Researcher: The target is a plasmid stabilization protein from the Parcubacteria group.

Target sequence: MRIFFDNKFIKDFKKLPRETHEDTDRLLALVKEDPFHSLLHTKKLGGPLAGLYSFRVKEYRVLFRIEKPDTVFLIEIGNRKDIYKK

Starting nanobody binder, numbered sequentially like the target: EVQLVESGGGLVQAGGFLRLSCELRGSTLDNYAMAWFRQAPGKEREFVAGMYFYTLSPEFVKGRFTISRDNAKSTVYLQMSSLKPEDTAIYFCARREGGYLTIFDESYDYWGRGTQVTVSS

Predicted structure:
Amino acid sequence: MRIFFDNKFIKDFKKLPRETHEDTDRLLALVKEDPFHSLLHTKKLGGPLAGLYSFRVKEYRVLFRIEKPDTVFLIEIGNRKDIYKK
Amino acid sequence: EVQLVESGGGLVQAGGFLRLSCELRGSTLDNYAMAWFRQAPGKEREFVAGMYFYTLSPEFVKGRFTISRDNAKSTVYLQMSSLKPEDTAIYFCARREGGYLTIFDESYDYWGRGTQVTVSS
């Protein structure tokens, strides 16, 4: 599994608390095994966000897409109340 | 005792390629997160690529830089292609003692001295 991240993701991620960084890094190891691993609580998104997914990190959400073969692209991270507003 | 030695930097024309090597001495590559960072003059150090049993990279290197390793030689590589003047930087190899692969340089415990990459137009 290859994981890539957008500049927007990293810019926002750096602003988050250190414990969220460690939690996110741990969850990325699960994404490598299976983006739908039960501990991720992955949600398939619809409407204007159709084709995207999210996984949970406490009150935050990571927006991502899956590209074949076995590539994940991290788009954005933010609070659950803001992350879905596009 | 653990020592990281980077090599393979140099001067190259835009559009060219280089292969950086990071030899790990005093230990093996097994079960350690390894990463490449770079620092251009006047800029903060930035994550370029990392490897554990999966790879992690920013989008700006996607399709241009590839991280790989040779466990028998205890060496990590950064294959760089389609080089641009903005890739000019000192490239550092780093190892994290324990934990997952991370983009944050402060989480890495061992560092090489770096190798200079200069891309001219």

Modeller: All structures and effects on binding here are computed, not measured.

Researcher: The first mutant is p.Glu59Tyr + p.Tyr100Met. Binder Glu59, in CDR2, pairs its backbone with target Phe5, touches Phe73 and lies near the like-charged Asp6. Binder Tyr100, in CDR3, rests against target Asp25, Arg26 and Ala29. Does this help or hurt binding?

Modeller: It is predicted to hurt. The mutant has no reliable pose, so its contacts are unknown, and neither replacement can be singled out.

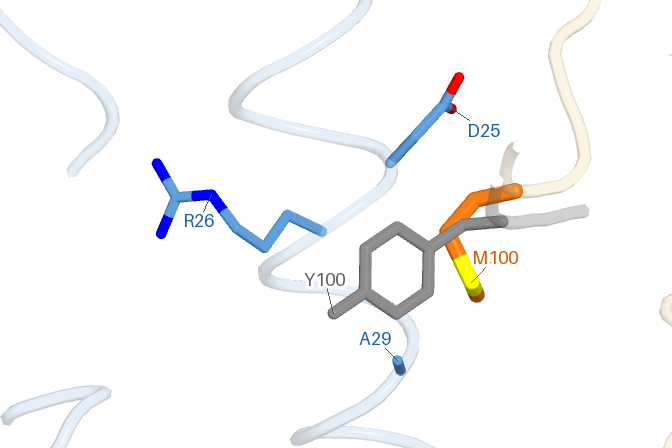
Binder p.Tyr100Met beside target Asp25, Arg26 and Ala29, with the old side chain gray, the new one orange and target residues blue. The close-ups each come from a single predicted structure, whose polar contacts are dashed; some don't hold up in repeat predictions, and the text doesn't count them.

Researcher: Binder Pro58 touches target Phe5. Would the starting design bind better or worse after p.Pro58Met + p.Tyr100Lys?

Modeller: Worse, the prediction suggests, again without a dependable pose. Losing either proline's rigidity or tyrosine's broad ring could be responsible. The starting sequence remains the working design.

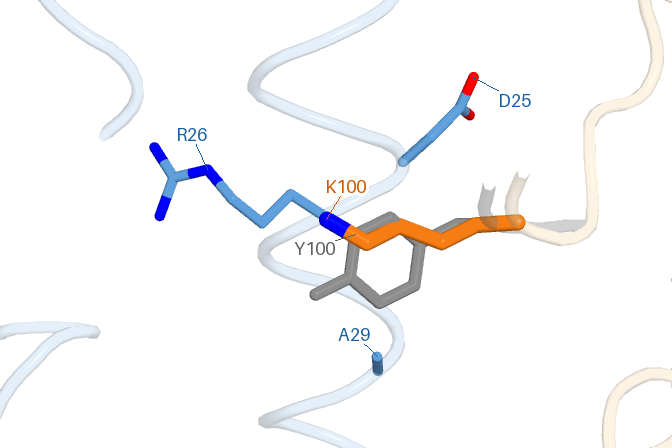
Binder p.Tyr100Lys, overlaid on the earlier pose, with target Asp25, Arg26 and Ala29.

Researcher: In the binder's CDR2, Tyr54 touches target Ile3, Ala29 and Lys32, while Leu56 touches target Ile3 and Phe5. Does p.Tyr54Leu + p.Leu56Asn improve on the working design?

Modeller: No, predicted binding declines, and the binder's placement is uncertain. Polar asparagine may suit those hydrophobic strand residues poorly, and leucine may not fill the space the ring leaves.

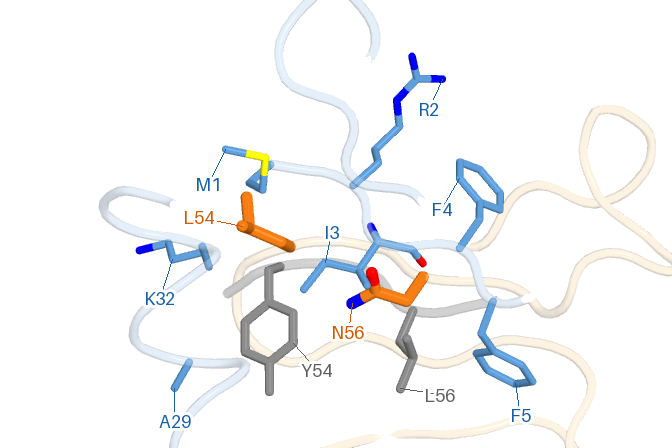
Binder p.Tyr54Leu + p.Leu56Asn, overlaid on the earlier pose, near target Ile3, Phe5, Ala29 and Lys32.

Researcher: Binder Ile103, in CDR3, sits against target Phe5, Ile10 and Phe13. Weaker or stronger with p.Tyr100Gly + p.Ile103Pro?

Modeller: Much stronger, as modelled, and this becomes the working design. Binder Pro103 keeps those hydrophobic contacts, and Gly100 makes a backbone hydrogen bond to target Glu22. Target Asp25 gains packing and a hydrogen bond from binder Tyr54 but loses its bond to binder Thr102. Binder Thr55 loses its backbone bond to target Ile3, and binder Arg96 approaches the like-charged target Arg18. Glycine's freedom and proline's constraint may together reshape CDR3 to fit the target's helices, though their shares cannot be separated.

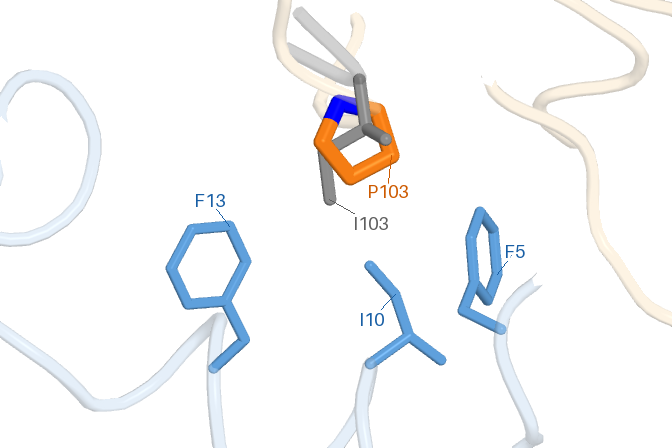
Binder p.Ile103Pro with target Phe5, Ile10 and Phe13.

Researcher: Binder Tyr54 now touches target Ile3, Asp25, Leu28, Ala29 and Lys32, and binder Leu101 makes a backbone hydrogen bond to that aspartate. Does p.Tyr54Phe + p.Leu101Tyr help or hurt?

Modeller: It hurts predicted binding badly, leaving no trustworthy pose. Phenylalanine lacks the hydroxyl that can bond to target Asp25, and the bulkier Tyr101 might disturb the binder's loop.

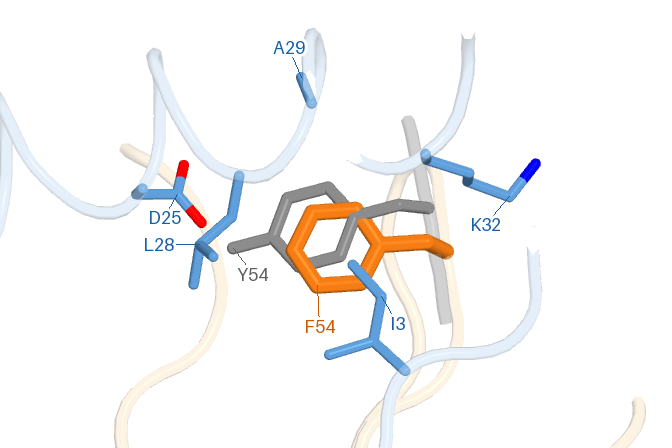
Binder p.Tyr54Phe among target Ile3, Asp25, Leu28, Ala29 and Lys32.

Researcher: Binder Ser57 pairs its backbone with target Ile3 and Phe5 and touches Phe4, along the strand that binder Glu59 also holds. Better or worse after p.Ser57Leu + p.Glu59His?

Modeller: Far worse, by the prediction. Both positions keep their backbone bonds and packing, and the like-charge pairing with target Asp6 disappears. However, binder Pro103 loses target Phe5, and binder Phe104 loses target Ile10. Extra bulk along the strand may tilt CDR3 away from its hydrophobic patch.

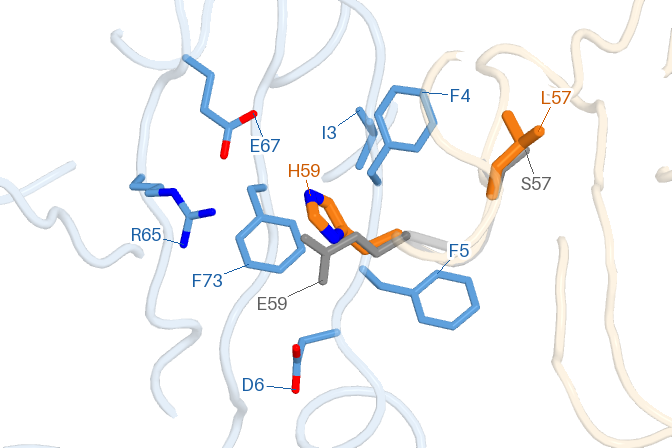
Binder p.Ser57Leu + p.Glu59His near target Ile3, Phe4, Phe5, Asp6 and Phe73.

Researcher: Binder Ser57 and Pro58 lie against target Phe4 and Phe5 respectively. Is binding improved by p.Ser57Arg + p.Pro58Phe?

Modeller: No, it is expected to fall sharply. No convincing pose emerges, so it is only an inference that these large side chains obstruct the backbone pairing.

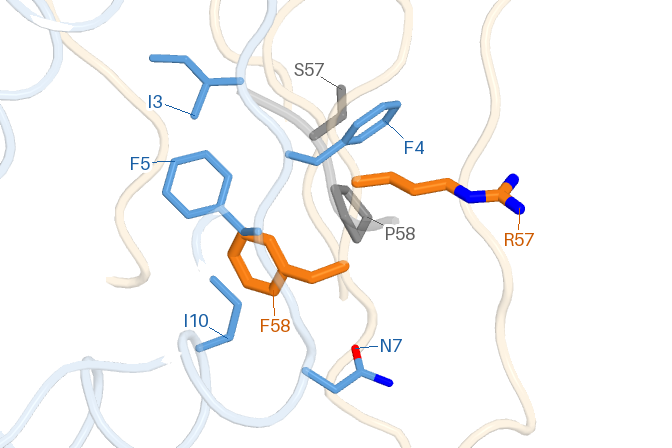
Binder p.Ser57Arg + p.Pro58Phe with target Ile3, Phe4, Phe5, Asn7 and Ile10.

Researcher: Binder Asp30, in CDR1, has no consistent target contact, and binder Thr55 only grazes target Ile3. Does p.Asp30Ser + p.Thr55Glu help or hurt?

Modeller: It helps in the prediction, and both replacements join the working design. Binder Glu55 forms a salt bridge with target Lys32, while binder Ser30 still has no regular partner. The new charge pair is the likelier cause, although it is not tested alone.

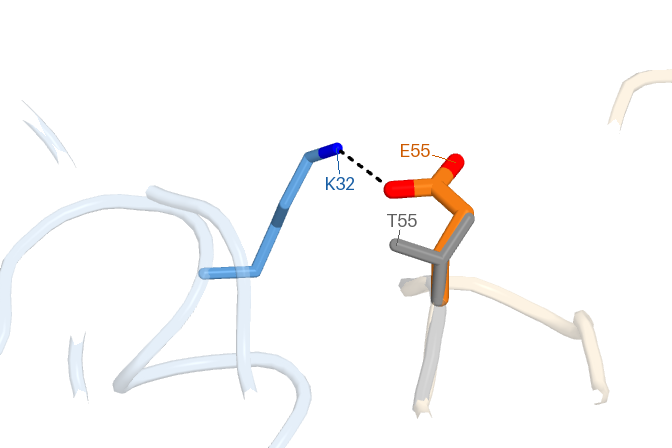
Binder p.Thr55Glu beside target Lys32.

Researcher: Binder Tyr52, in CDR2, just brushes target Asp25. Would binding be better or worse after p.Tyr52Arg?

Modeller: Better, as computed, so the working design takes it. The arginine also makes only marginal contact, so the contacts do not explain the gain. Longer-range attraction to acidic target Asp25 is one possibility.

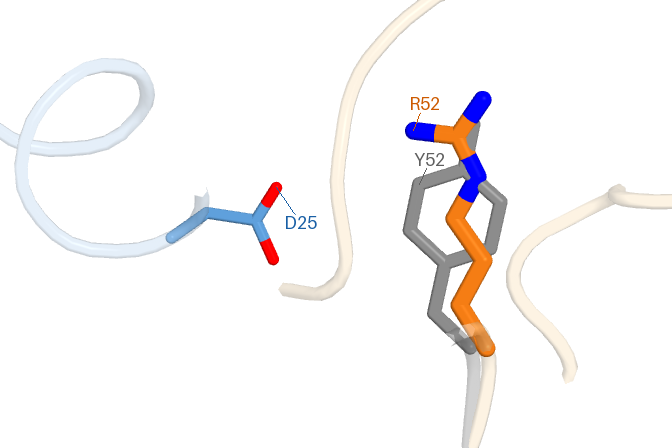
Binder p.Tyr52Arg beside target Asp25.

Researcher: Binder Tyr54 bonds to that same aspartate and lies against target Ile3, Leu28, Ala29 and Lys32. Does p.Tyr54Arg improve binding?

Modeller: No, modelled binding drops steeply, with no settled pose. Arginine probably substitutes poorly for an aromatic ring on this largely hydrophobic surface, and it could bring positive charge near target Lys32.

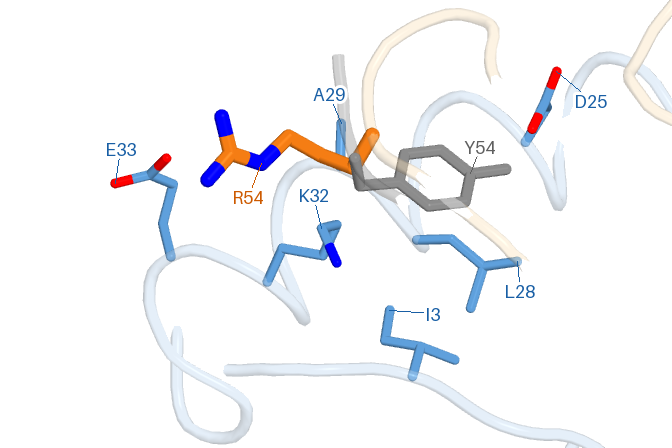
Binder p.Tyr54Arg among target Ile3, Asp25, Leu28, Ala29, Lys32 and Glu33.

Researcher: Binder Ser57 runs alongside target Ile3, Phe4 and Phe5. Weaker or stronger with p.Ser57Thr?

Modeller: Weaker, in the prediction. Threonine keeps the backbone bonds and packing, but the binder's framework residue Lys62 loses contact with target Phe73. Even an added methyl group may shift how the paired strands sit.

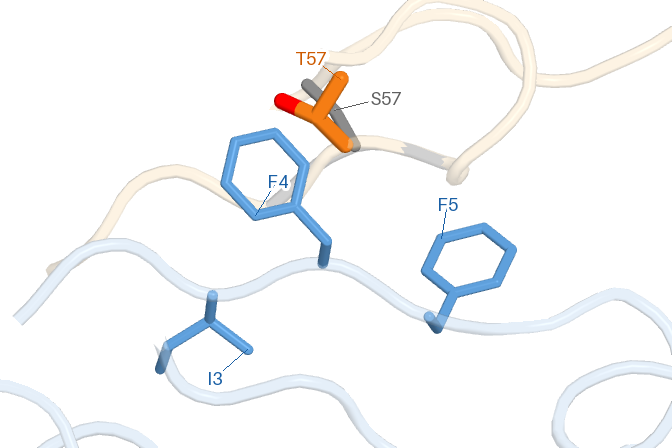
Binder p.Ser57Thr with target Ile3, Phe4 and Phe5.

Researcher: Binder Tyr54 supplies both ring packing and a hydrogen bond to target Asp25. Does p.Tyr54Phe alone help or hurt?

Modeller: It hurts computed binding. Phenylalanine touches the same target residues, but the hydrogen bond is gone. Because only the hydroxyl differs, this is good evidence that the bond contributes.

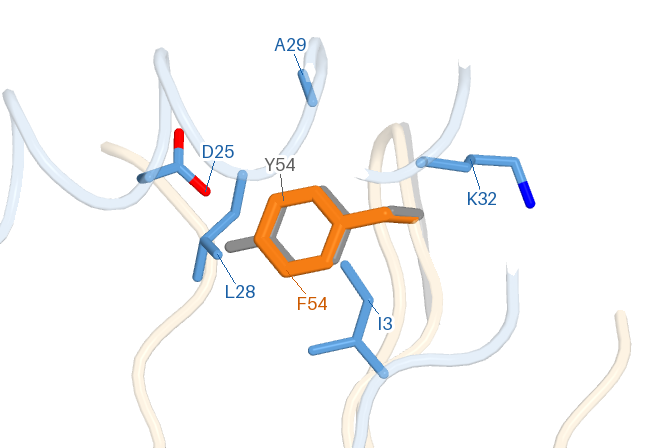
Binder p.Tyr54Phe with target Ile3, Asp25, Leu28, Ala29 and Lys32.

Researcher: Is binding better or worse after p.Tyr54Ile + p.Ser57Thr, which changes both the ring beside target Leu28 and the serine beside target Phe4?

Modeller: Much worse, the model suggests, and the binder cannot be placed reliably. The threonine alone costs less, so isoleucine probably adds to the loss, having neither ring nor hydroxyl.

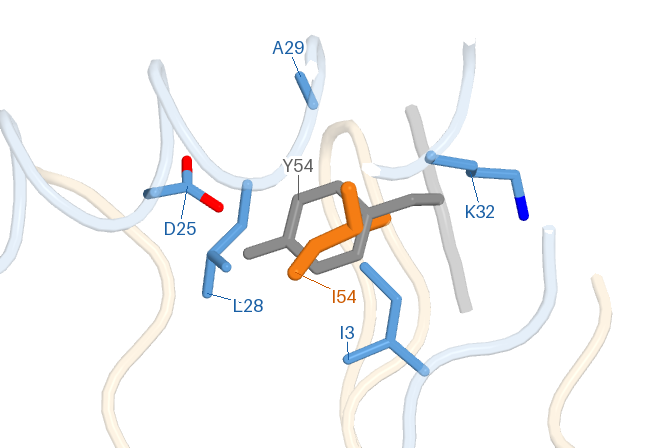
Binder p.Tyr54Ile among target Ile3, Asp25, Leu28, Ala29 and Lys32.

Researcher: In the working design, Glu55 pairs with target Lys32, and Pro103 touches target Phe5 and Ile10. Does p.Glu55Thr + p.Pro103Leu improve binding?

Modeller: No, a large decline is predicted. Binder Thr55 has no salt bridge and only skims target Arg2 and Ile3. Binder Leu103 keeps proline's contacts and adds target Phe13, but binder Phe104 loses target Ile10, and binder Lys62 loses target Phe73. Both the missing charge pair and altered loop packing may matter.

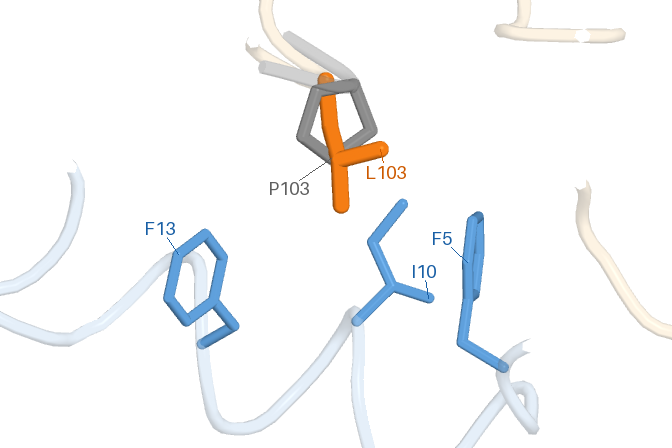
Binder p.Pro103Leu with target Phe5, Ile10 and Phe13.

Researcher: Next to that proline, binder Phe104 rests on target Ile10, Phe13, Lys14 and His21. Weaker or stronger with p.Pro103Ile + p.Phe104Tyr?

Modeller: Far weaker, as modelled. Binder Ile103 touches target Phe5, Ile10 and Lys14. Binder Tyr104 leaves target Ile10 and Phe13 and lies against Lys14, Arg18 and His21. Its hydroxyl may draw the ring toward polar surroundings, and a new salt bridge from binder Glu106 to target Arg18 apparently cannot compensate.

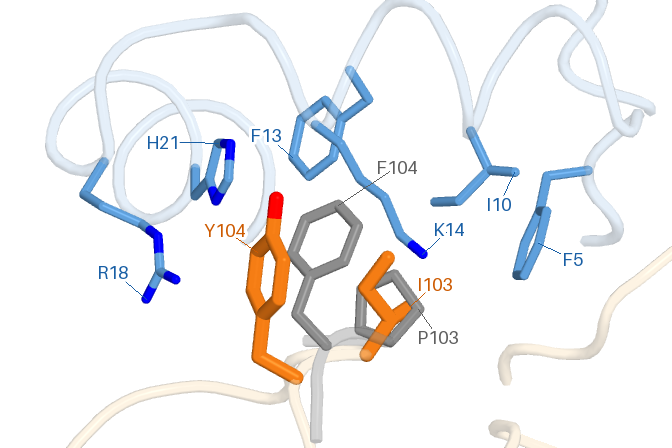
Binder p.Pro103Ile + p.Phe104Tyr with target Phe5, Ile10, Phe13, Lys14, Arg18 and His21.

Researcher: Binder Phe53 lightly contacts target Ala29 and Lys32. Does replacing it together with the proline, in p.Phe53Glu + p.Pro103Leu, help or hurt?

Modeller: It is expected to hurt. Binder Glu53 rests against target Ala29 without forming a salt bridge to Lys32. Binder Leu103 again adds target Phe13 while binder Phe104 loses target Ile10, which suggests that leucine displaces its neighbor.

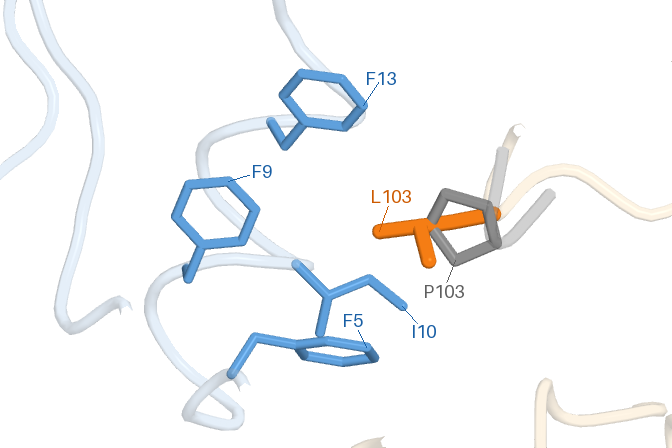
Binder p.Pro103Leu near target Phe5, Phe9, Ile10 and Phe13.

Researcher: Binder Tyr54 and Gly100 hydrogen-bond to target Asp25 and Glu22 respectively. Better or worse after p.Tyr54Met + p.Gly100Phe?

Modeller: Far worse in the prediction, with no credible pose to inspect. Methionine cannot reproduce tyrosine's hydroxyl bond, and phenylalanine may prevent a loop shape that glycine allows. Either could contribute.

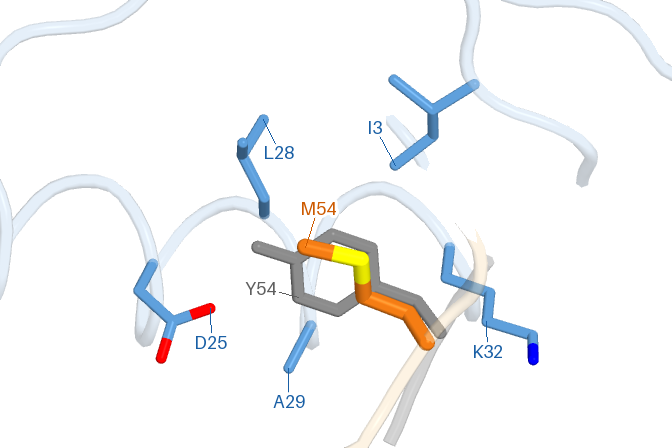
Binder p.Tyr54Met among target Ile3, Asp25, Leu28, Ala29 and Lys32.

Researcher: Which design is best overall?

Modeller: The working design with p.Asp30Ser + p.Tyr52Arg + p.Thr55Glu + p.Tyr100Gly + p.Ile103Pro. It is predicted to bind far better than the start, and its interface is modelled with confidence.

Final sequence: EVQLVESGGGLVQAGGFLRLSCELRGSTLSNYAMAWFRQAPGKEREFVAGMRFYELSPEFVKGRFTISRDNAKSTVYLQMSSLKPEDTAIYFCARREGGGLTPFDESYDYWGRGTQVTVSS

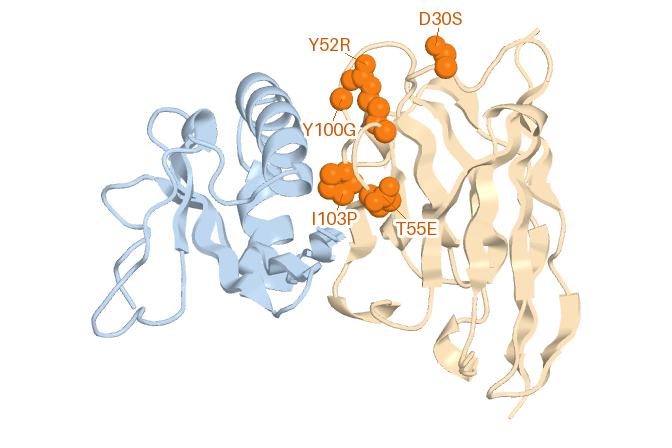
The whole final complex, with the target pale blue, the binder pale orange and side chains that differ from the start as orange spheres.

Researcher: What does this target want from a binder?

Modeller: The predictions favor a CDR2 that pairs its backbone with target Ile3 and Phe5 through binder positions 57 and 59, with a small serine at 57 and with binder Leu56 and Pro58 covering the strand's hydrophobic side chains. They favor tyrosine at binder position 54, its ring spanning strand and helix and its hydroxyl bonded to target Asp25. Nearby, they support binder Arg52 and probably binder Glu55, opposite target Lys32.

In the binder's CDR3, they favor Gly100 with Pro103, backbone bonds to target Glu22 and Asp25, and a nonpolar ring at 104 against target Ile10 and Phe13, though this evidence comes from paired replacements. They argue against replacing binder Tyr54, enlarging Ser57 or, less certainly, adding bulk at 100 or 103 or a hydroxyl at 104.